Student: The target is a putative acyltransferase from Nitrosomonadales: MTAKFNIEQLHWQSPKQAMLKALREQVFIIEQSVPEYIEWDEYDESAIHLLALDDVQQAIGCARILLERGRVGRMGVLKAWRGKGVGYALLMEAIAICKAQGLTQLQLSSQTHAIQFYEKAGFVVTSDAYIDANIWHKDMVLKWG

The starting minibinder is: QEPPPMDLDPYSPEYLEWMRQFYAELTRKYEEYRAEMRRQGREPSDADFLEMQGFSAAFGFIF

Predicted structure:
């Protein structure tokens, strides 16, 4: 791996909350036009958050884990850092955390263009294609227990 | 609104413009919902609105 970064786990009340919010704003709100009333939701307060940081401690990627629902989402990587393994590292860390917390599987809804990325991590498709947020998706599950 | 093609690159200008138009229309509906709740003296709920639209609010978008 040629890119240098590390991943931190944080709760919503972390001192790094502002850094996480700025990253999500850039990737989802500014770049992808997601409205604030969709991007910020009640699940943030109880979720486990992941923040990828480069070697100068700038936020470059994120993910969100909803343990009670066994789901991962809000996975985003800054444009300049895409294609360098950040997303995969975030996913591997999310899986490791879920295993450590006693879950036996993890679910997600994948945009159809990203299915191969999740299959590389061992997720399998479990539904036909459907539209959510005006984008084609398929449900996927990774089981280990 | 018709969704973008299944294999359209989510970082392409075309995909991003589809999403911008979709969310603009959704936001118009959202503002109508909130205005109606205010007229009725009721508390609006973003979760209820999104469920009415057939939305799962748990998604994040891609890397």
């Amino acid at each position: 791996m040629t890119a240098k970064f590390n991943i931190e786990q944080l709760h919503w009340q972390s001192p790094k909350q502002a850094m996480l919010k700025a990253l999500r704003e850039q990737v989802f709100i500014i770049e992808q036009s997601v409205p604030e009333y969709i991007e910020w939701d009640e699940y943030d307060e109880s979720a486990i958050h992941l923040l990828a940081l480069d070697d100068v401690q700038q936020a470059i990627g994120c993910a969100r884990i909803l343990l009670e629902r066994g789901r991962v989402g809000r996975m985003g990587v800054l444009k300049a850092w895409r294609g360098k393994g950040v997303g995969y590292a975030l996913l591997m860390e999310a899986i490791a955390i879920c295993k450590a917390q006693g879950l036996t599987q993890l679910q997600l809804s994948s945009q159809t263009h990203a299915i191969q990325f999740y299959e590389k991590a061992g997720f399998v498709v479990t539904s036909d294609a459907y539209i959510d947020a005006n984008i084609w998706h398929k449900d996927m599950v990774l089981k280990w227990g | 609104q018709e969704p973008p093609p299944m294999d359209l690159d989510p970082y392409s200008p075309e995909y991003l413009e589809w999403m911008r138009q979709f969310y603009a229309e959704l936001t118009r509906k959202y503002e109508e919902y909130r205005a109606e709740m205010r007229r009725q003296g009721r508390e609006p709920s973003d979760a209820d609105f999104l469920e009415m639209q057939g939305f799962s609010a748990a998604f994040g978008f891609i890397f």

Tutor: All structures and binding changes here are computed by a prediction model, not measured.

Student: Binder F63 rests against target M75, F117 and Y118. Would F63->Y leave binding unaffected?

Tutor: Yes, predicted binding is essentially unaffected, so the starting design remains the current lead. Tyrosine only grazes those residues and target V77 and R82; its hydroxyl apparently adds nothing.

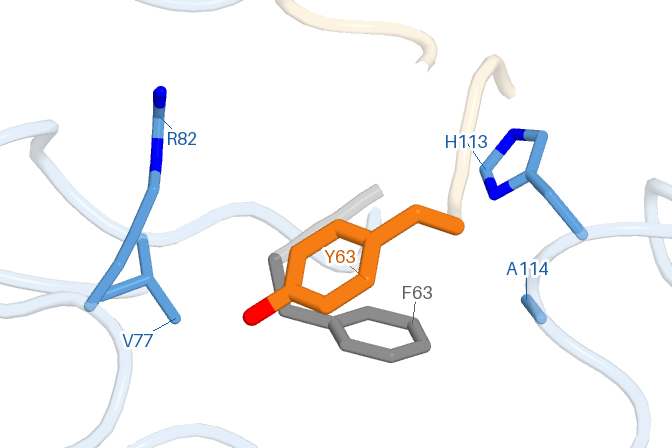
F63->Y, old side chain gray and new orange, with target V77, R82, H113 and A114 in blue. Only one of the repeated predictions is pictured each time, with dashes for its possible hydrogen bonds; only those that persist from model to model count as bonds in the text.

Student: In the binder's second helix, F49 and L50 contact target Y37, and L50 also meets target I38. If built, would F49->L/L50->M beat the current lead?

Tutor: Probably not; it is predicted to fall far short, with no reliable placement on the target. Both replacements are hydrophobic, so shape may matter here.

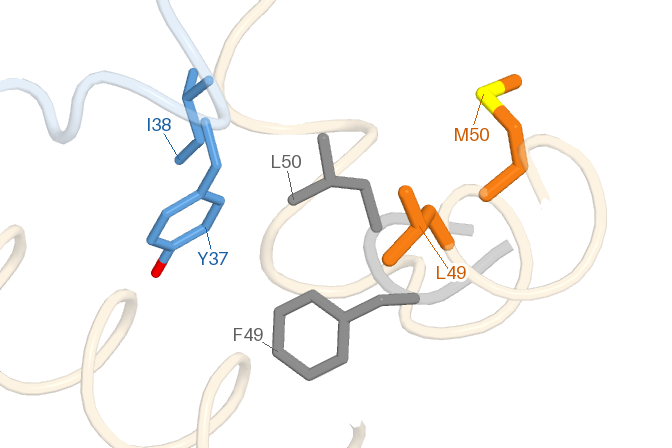
F49->L/L50->M beside target Y37 and I38.

Student: Binder Y23, in the first helix, covers target S33, V34, P35 and I38, while binder I62 brushes target M75, Q111 and Y118. Does Y23->V/I62->F make the association less stable?

Tutor: Yes, far less stable in the model, which finds no convincing arrangement. Valine probably cannot cover the ring's broad patch, though the other swap may contribute.

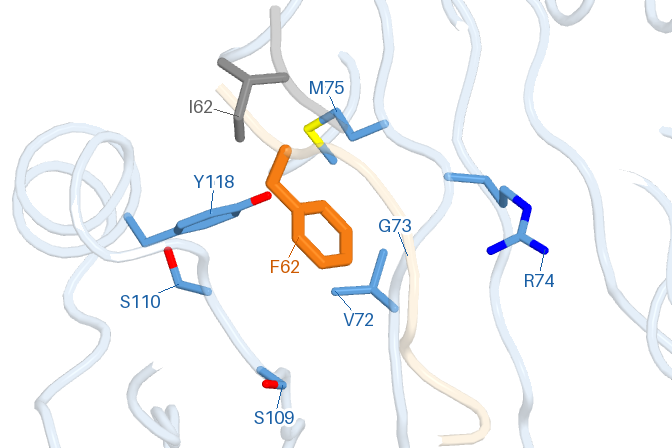
I62->F among target R74, M75, S109 and Y118.

Student: Binder Y30 meets target Y37; in the binder's tail, F55 meets target I38 and A133, and F59 target R74 and D132. Should Y30->R/F55->L/F59->W go into affinity maturation?

Tutor: Optional; predicted binding seems unaffected, and the lead stays. Arginine keeps target Y37, leucine keeps A133 and tryptophan reaches I38, perhaps offsetting contacts that binder T27 and F49 lose with target Y37.

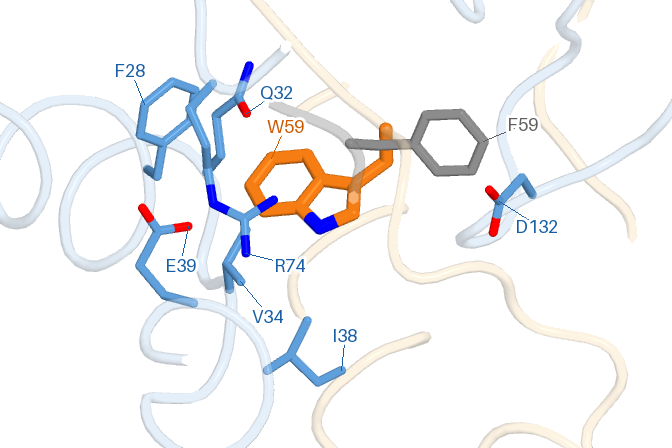
F59->W near target I38, R74 and D132.

Student: Binder P3, in the opening loop, lies against target I131, N134 and W136, and binder L26 skims target Y37 and I38. Is P3->Q/L26->A a better binder than the current lead?

Tutor: No, it is predicted to be poorer. Alanine's backbone hydrogen-bonds to target Y37, but glutamine loses target N134, and binder F61 leaves target F28 and V34. Proline's rigidity or leucine's bulk may be missed.

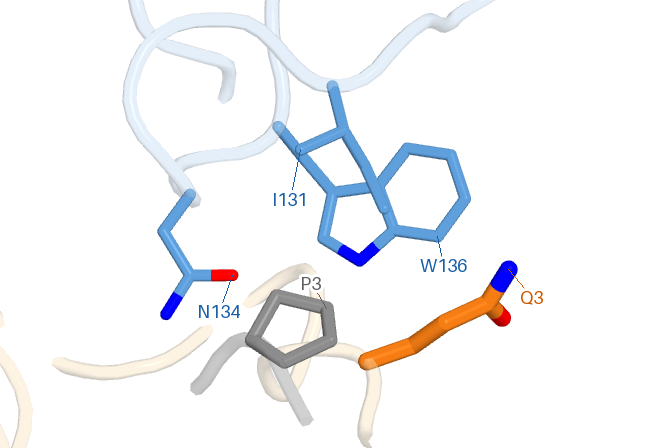
P3->Q beside target I131, N134 and W136.

Student: Binder F22 sits against target A133 and N134, and binder L50 against target Y37 and I38. Is binding lower or higher after F22->M/L50->Y?

Tutor: Much lower, the model predicts, with no dependable pose. Losing one ring or crowding in the other could be responsible.

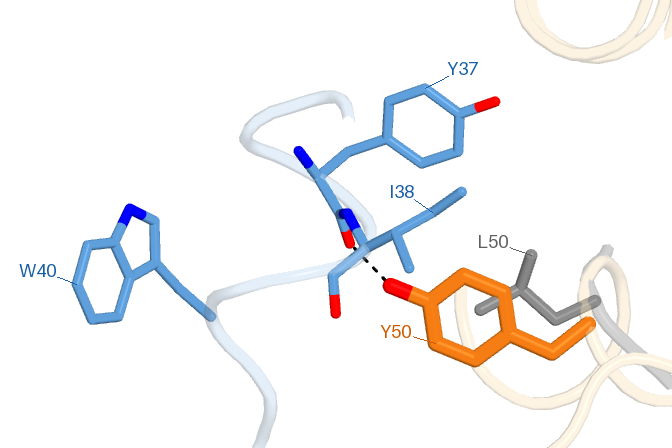
L50->Y near target Y37, I38 and W40.

Student: Binder Q1 grazes target N134, binder Y11 contacts target R82, and binder L50 meets target Y37 and I38. Would Q1->R/Y11->H/L50->Y leave binding unaffected?

Tutor: No, predicted binding drops sharply, and placement is again uncertain. Repeated losses with L50 replaced suggest that leucine fits especially well, although it never changes alone.

{FIG7 }

Student: Binder A57, in the tail, has no consistent target contact. Would A57->I beat the current lead?

Tutor: Probably not; they are predicted to be even. Isoleucine reaches target Y43 and R69, and neighbouring tail residues gain target D132, S109 and M75. Binder F61 loses target F28 and V34, however, so the tail seems to trade contacts.

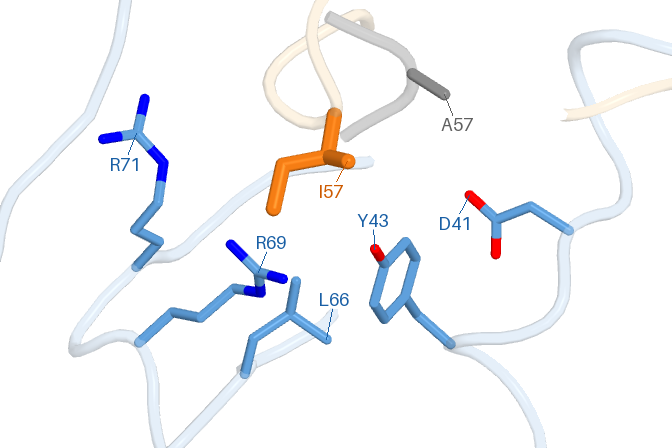
A57->I near target Y43, L66 and R69.

Student: Binder F61 nestles against target F28 and V34. Does F61->L destabilize the association?

Tutor: No, modelled stability is about the same, and the lead stays. Leucine lightly touches target M75, S109 to Q111 and Y118. A new hydrogen bond from binder S56 to target D132 may compensate for the ring.

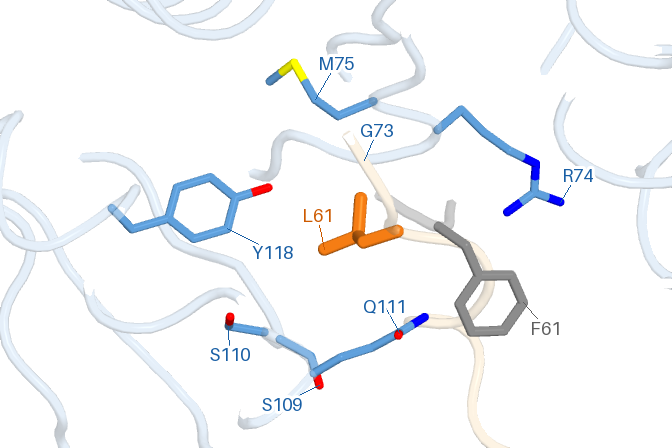
F61->L among target M75, S109, Q111 and Y118.

Student: Where does the tyrosine of the earlier Q1->R/Y11->H/L50->Y design sit?

Tutor: In the binder's second helix, where its larger ring might crowd target Y37 and I38.

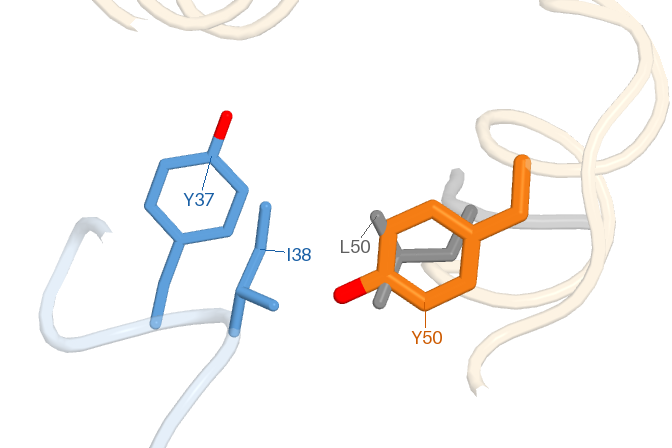
L50->Y beside target Y37 and I38.

Student: Binder Y11 contacts target R82, binder F55 target I38 and A133, and binder I62 faintly target M75, Q111 and Y118. Should Y11->F/F55->I/I62->N go into affinity maturation?

Tutor: Yes; it boosts predicted binding and becomes the current lead. Phenylalanine keeps target R82, isoleucine keeps A133, and asparagine meets target Y118 and hydrogen-bonds to the S109 backbone. That bond may help, but no swap can be credited alone.

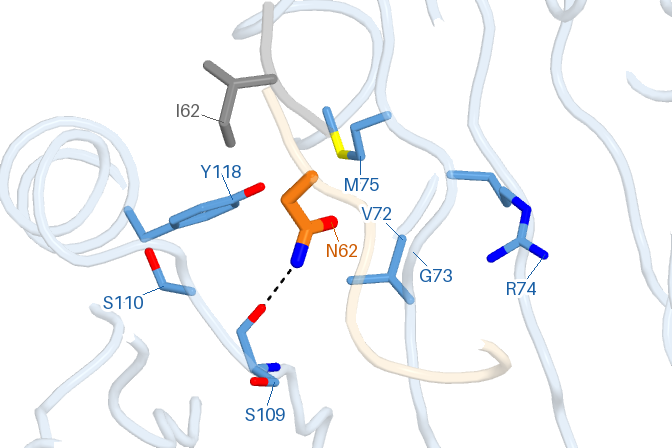
I62->N among target M75, S109 and Y118.

Student: Binder L8 has no stable contact, and binder G60 makes a backbone hydrogen bond to target H137. Is L8->A/G60->N a better binder than the current lead?

Tutor: Yes, it is predicted to be better, and both swaps carry forward. Alanine grazes target H113, while asparagine fits against target F28, G73 and R74 and bonds to R74's backbone. Binder M6 also gains target T112. Asparagine plausibly fills space that glycine leaves empty, though either swap could matter.

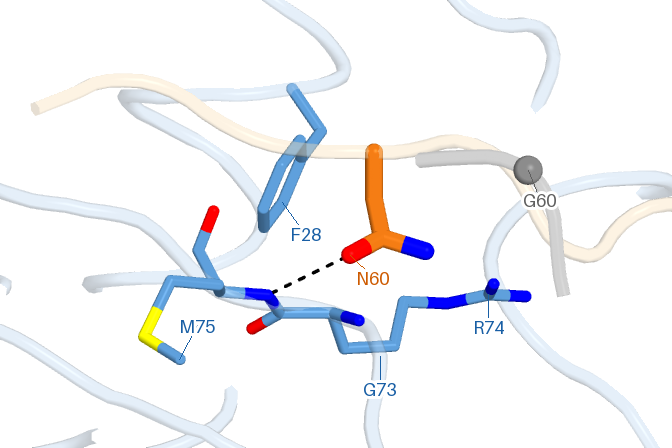
G60->N among target F28, G73, R74 and M75.

Student: Binder F22 contacts target A133 and N134, binder L26 skims target Y37 and I38, and binder I55 meets target A133. Is binding lower or higher after F22->S/L26->F/I55->Y?

Tutor: Far lower in the prediction. Serine bonds to target A133's backbone and both new rings reach target I38 and A133, but binder L50 loses target Y37 and binder P3 loses target N134. The added bulk may displace neighbours without replacing F22's ring.

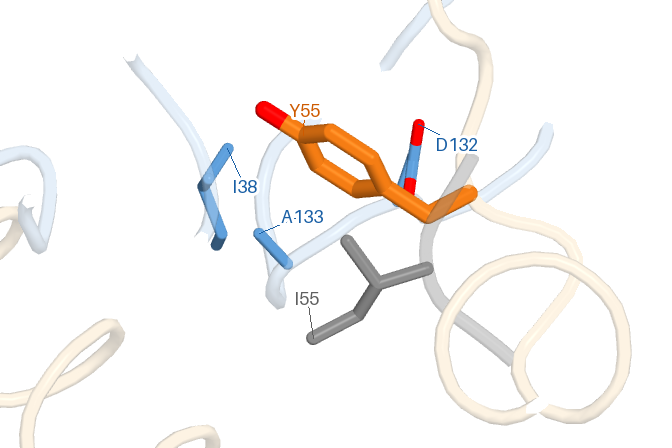
I55->Y beside target I38, D132 and A133.

Student: Binder L26 brushes target Y37 and I38, and binder Y30 leans on that same Y37. Would L26->A/Y30->D leave binding unaffected?

Tutor: No, predicted binding drops steeply. Aspartate still contacts target Y37 and alanine grazes it, but binder T27 loses its hydrogen bonds and packing there. Larger neighbours probably support that arrangement, consistent with arginine being tolerated at position 30.

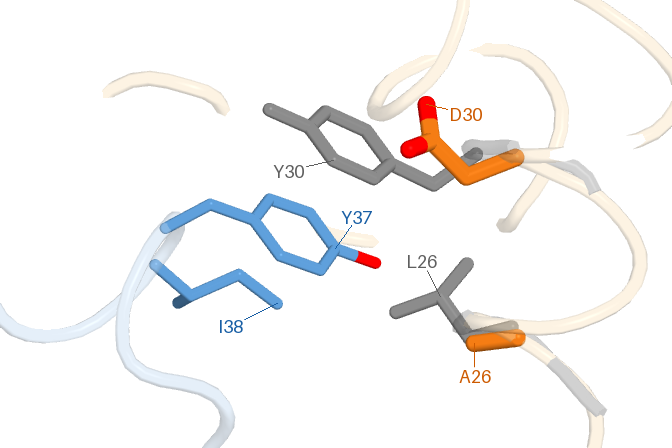
L26->A/Y30->D beside target Y37 and I38.

Student: Binder E2 grazes target N134, binder P10 rests on target H113, and binder A57's backbone bonds to target R74. Would E2->D/P10->L/A57->V beat the current lead?

Tutor: Probably not; it is predicted to fall short. Leucine and valine keep those contacts, with valine adding target I38, while aspartate has no steady partner. Despite gains elsewhere, binder P3, M6 and F11 lose target N134, T112 and R82 respectively, suggesting a shifted opening loop.

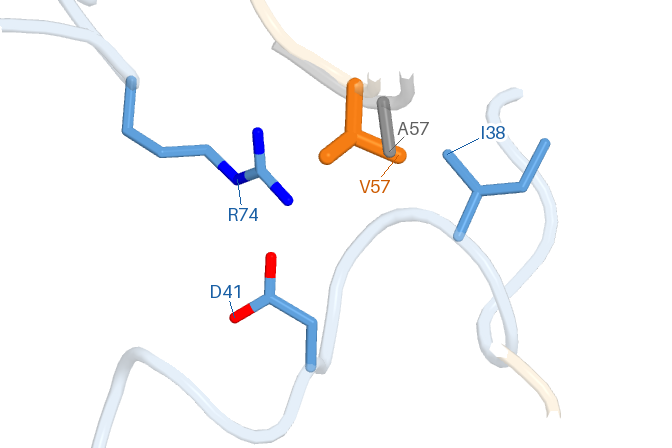
A57->V near target I38, D41 and R74.

Student: Binder F59 now lies against target A133 and H137. Does F59->N make the association less stable?

Tutor: No, computed stability is about the same, and the lead stays. Asparagine merely brushes target R74, so the ring seems dispensable.

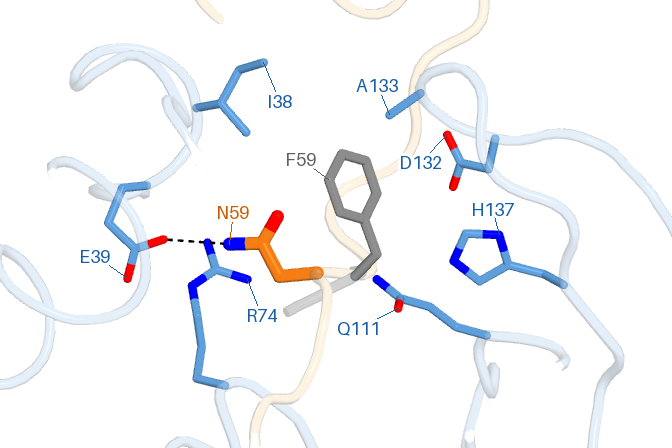
F59->N near target R74, A133 and H137.

Student: Binder Y23 covers target S33, V34, P35 and I38; binder N62 touches target V27 and pairs backbones with target M75 and V77. Should Y23->F/N62->I go into affinity maturation?

Tutor: Optional; predicted binding seems unaffected, so the lead stands. Phenylalanine keeps the patch and adds target A133, while isoleucine contacts target M75 and Y118. Position 23 apparently needs the ring more than the hydroxyl, and asparagine at 62 looks inessential.

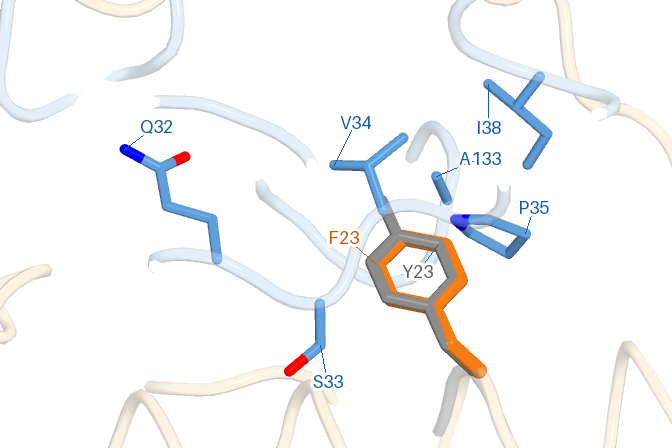
Y23->F against target S33, V34, P35, I38 and A133.

Student: Binder W18, in the first helix, rests against target N134. Is W18->H a better binder than the current lead?

Tutor: Yes, it is predicted to be better and takes the lead. Histidine hydrogen-bonds to target N134, whose amide probably suits a smaller, polar ring. The tail also adjusts, gaining contacts with target Y43, V34 and S109 while losing a backbone bond to M75.

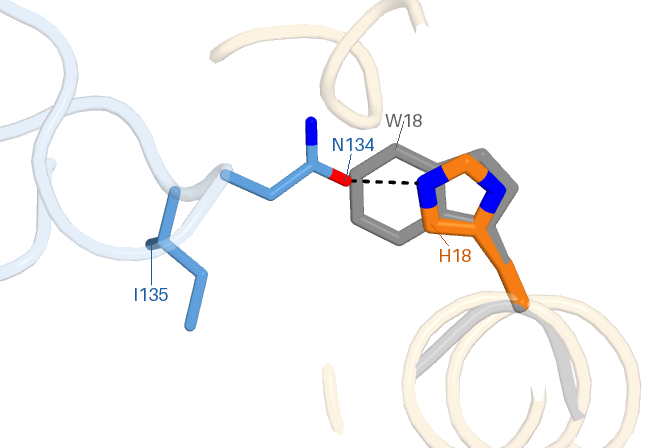
W18->H beside target N134 and I135.

Student: Binder E2 only just reaches target N134. Is binding lower or higher after E2->K?

Tutor: Neither; it is predicted to be essentially the same, and the lead stays. Lysine also just grazes target N134, so charge seems unimportant here. The tail loses contacts with target Y43 and S109 without evident cost.

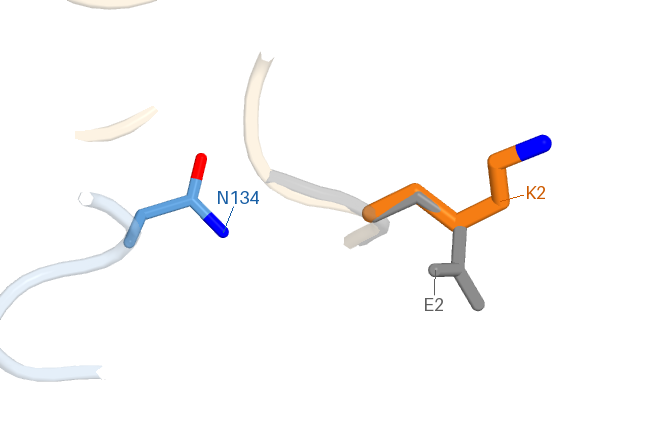
E2->K near target N134.

Student: Which design is best overall?

Tutor: The one carrying L8->A/Y11->F/W18->H/F55->I/G60->N/I62->N, predicted to bind far better than the start: QEPPPMDADPFSPEYLEHMRQFYAELTRKYEEYRAEMRRQGREPSDADFLEMQGISAAFNFNF

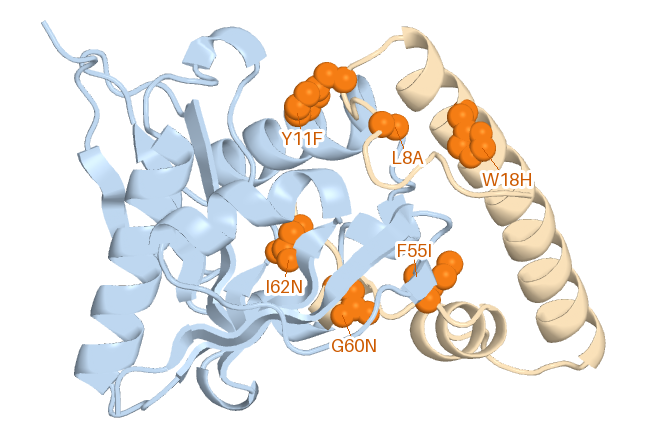
The final complex, target pale blue and binder pale orange, with side chains changed from the start as orange spheres.

Student: What does this target want from a binder?

Tutor: The predictions favor close packing around target S33 to I38: an aromatic ring at binder position 23, leucine at 50 beside F49, and T27 bonding to target Y37, with sizeable side chains at binder 26 and 30. Around target A133 to W136, they favor binder P3, F22 and a hydrogen-bonding histidine at 18, the only gain traced to a single swap.

The tail tolerates more variety. In the best design, binder N60 bonds to target S109 and D132, and the tail's backbone pairs with target R74 and M75. The predictions argue against replacing L50, shrinking binder positions 22, 23, 26 or 30, or removing the prolines at 3 and 10, though each warning comes from combined swaps.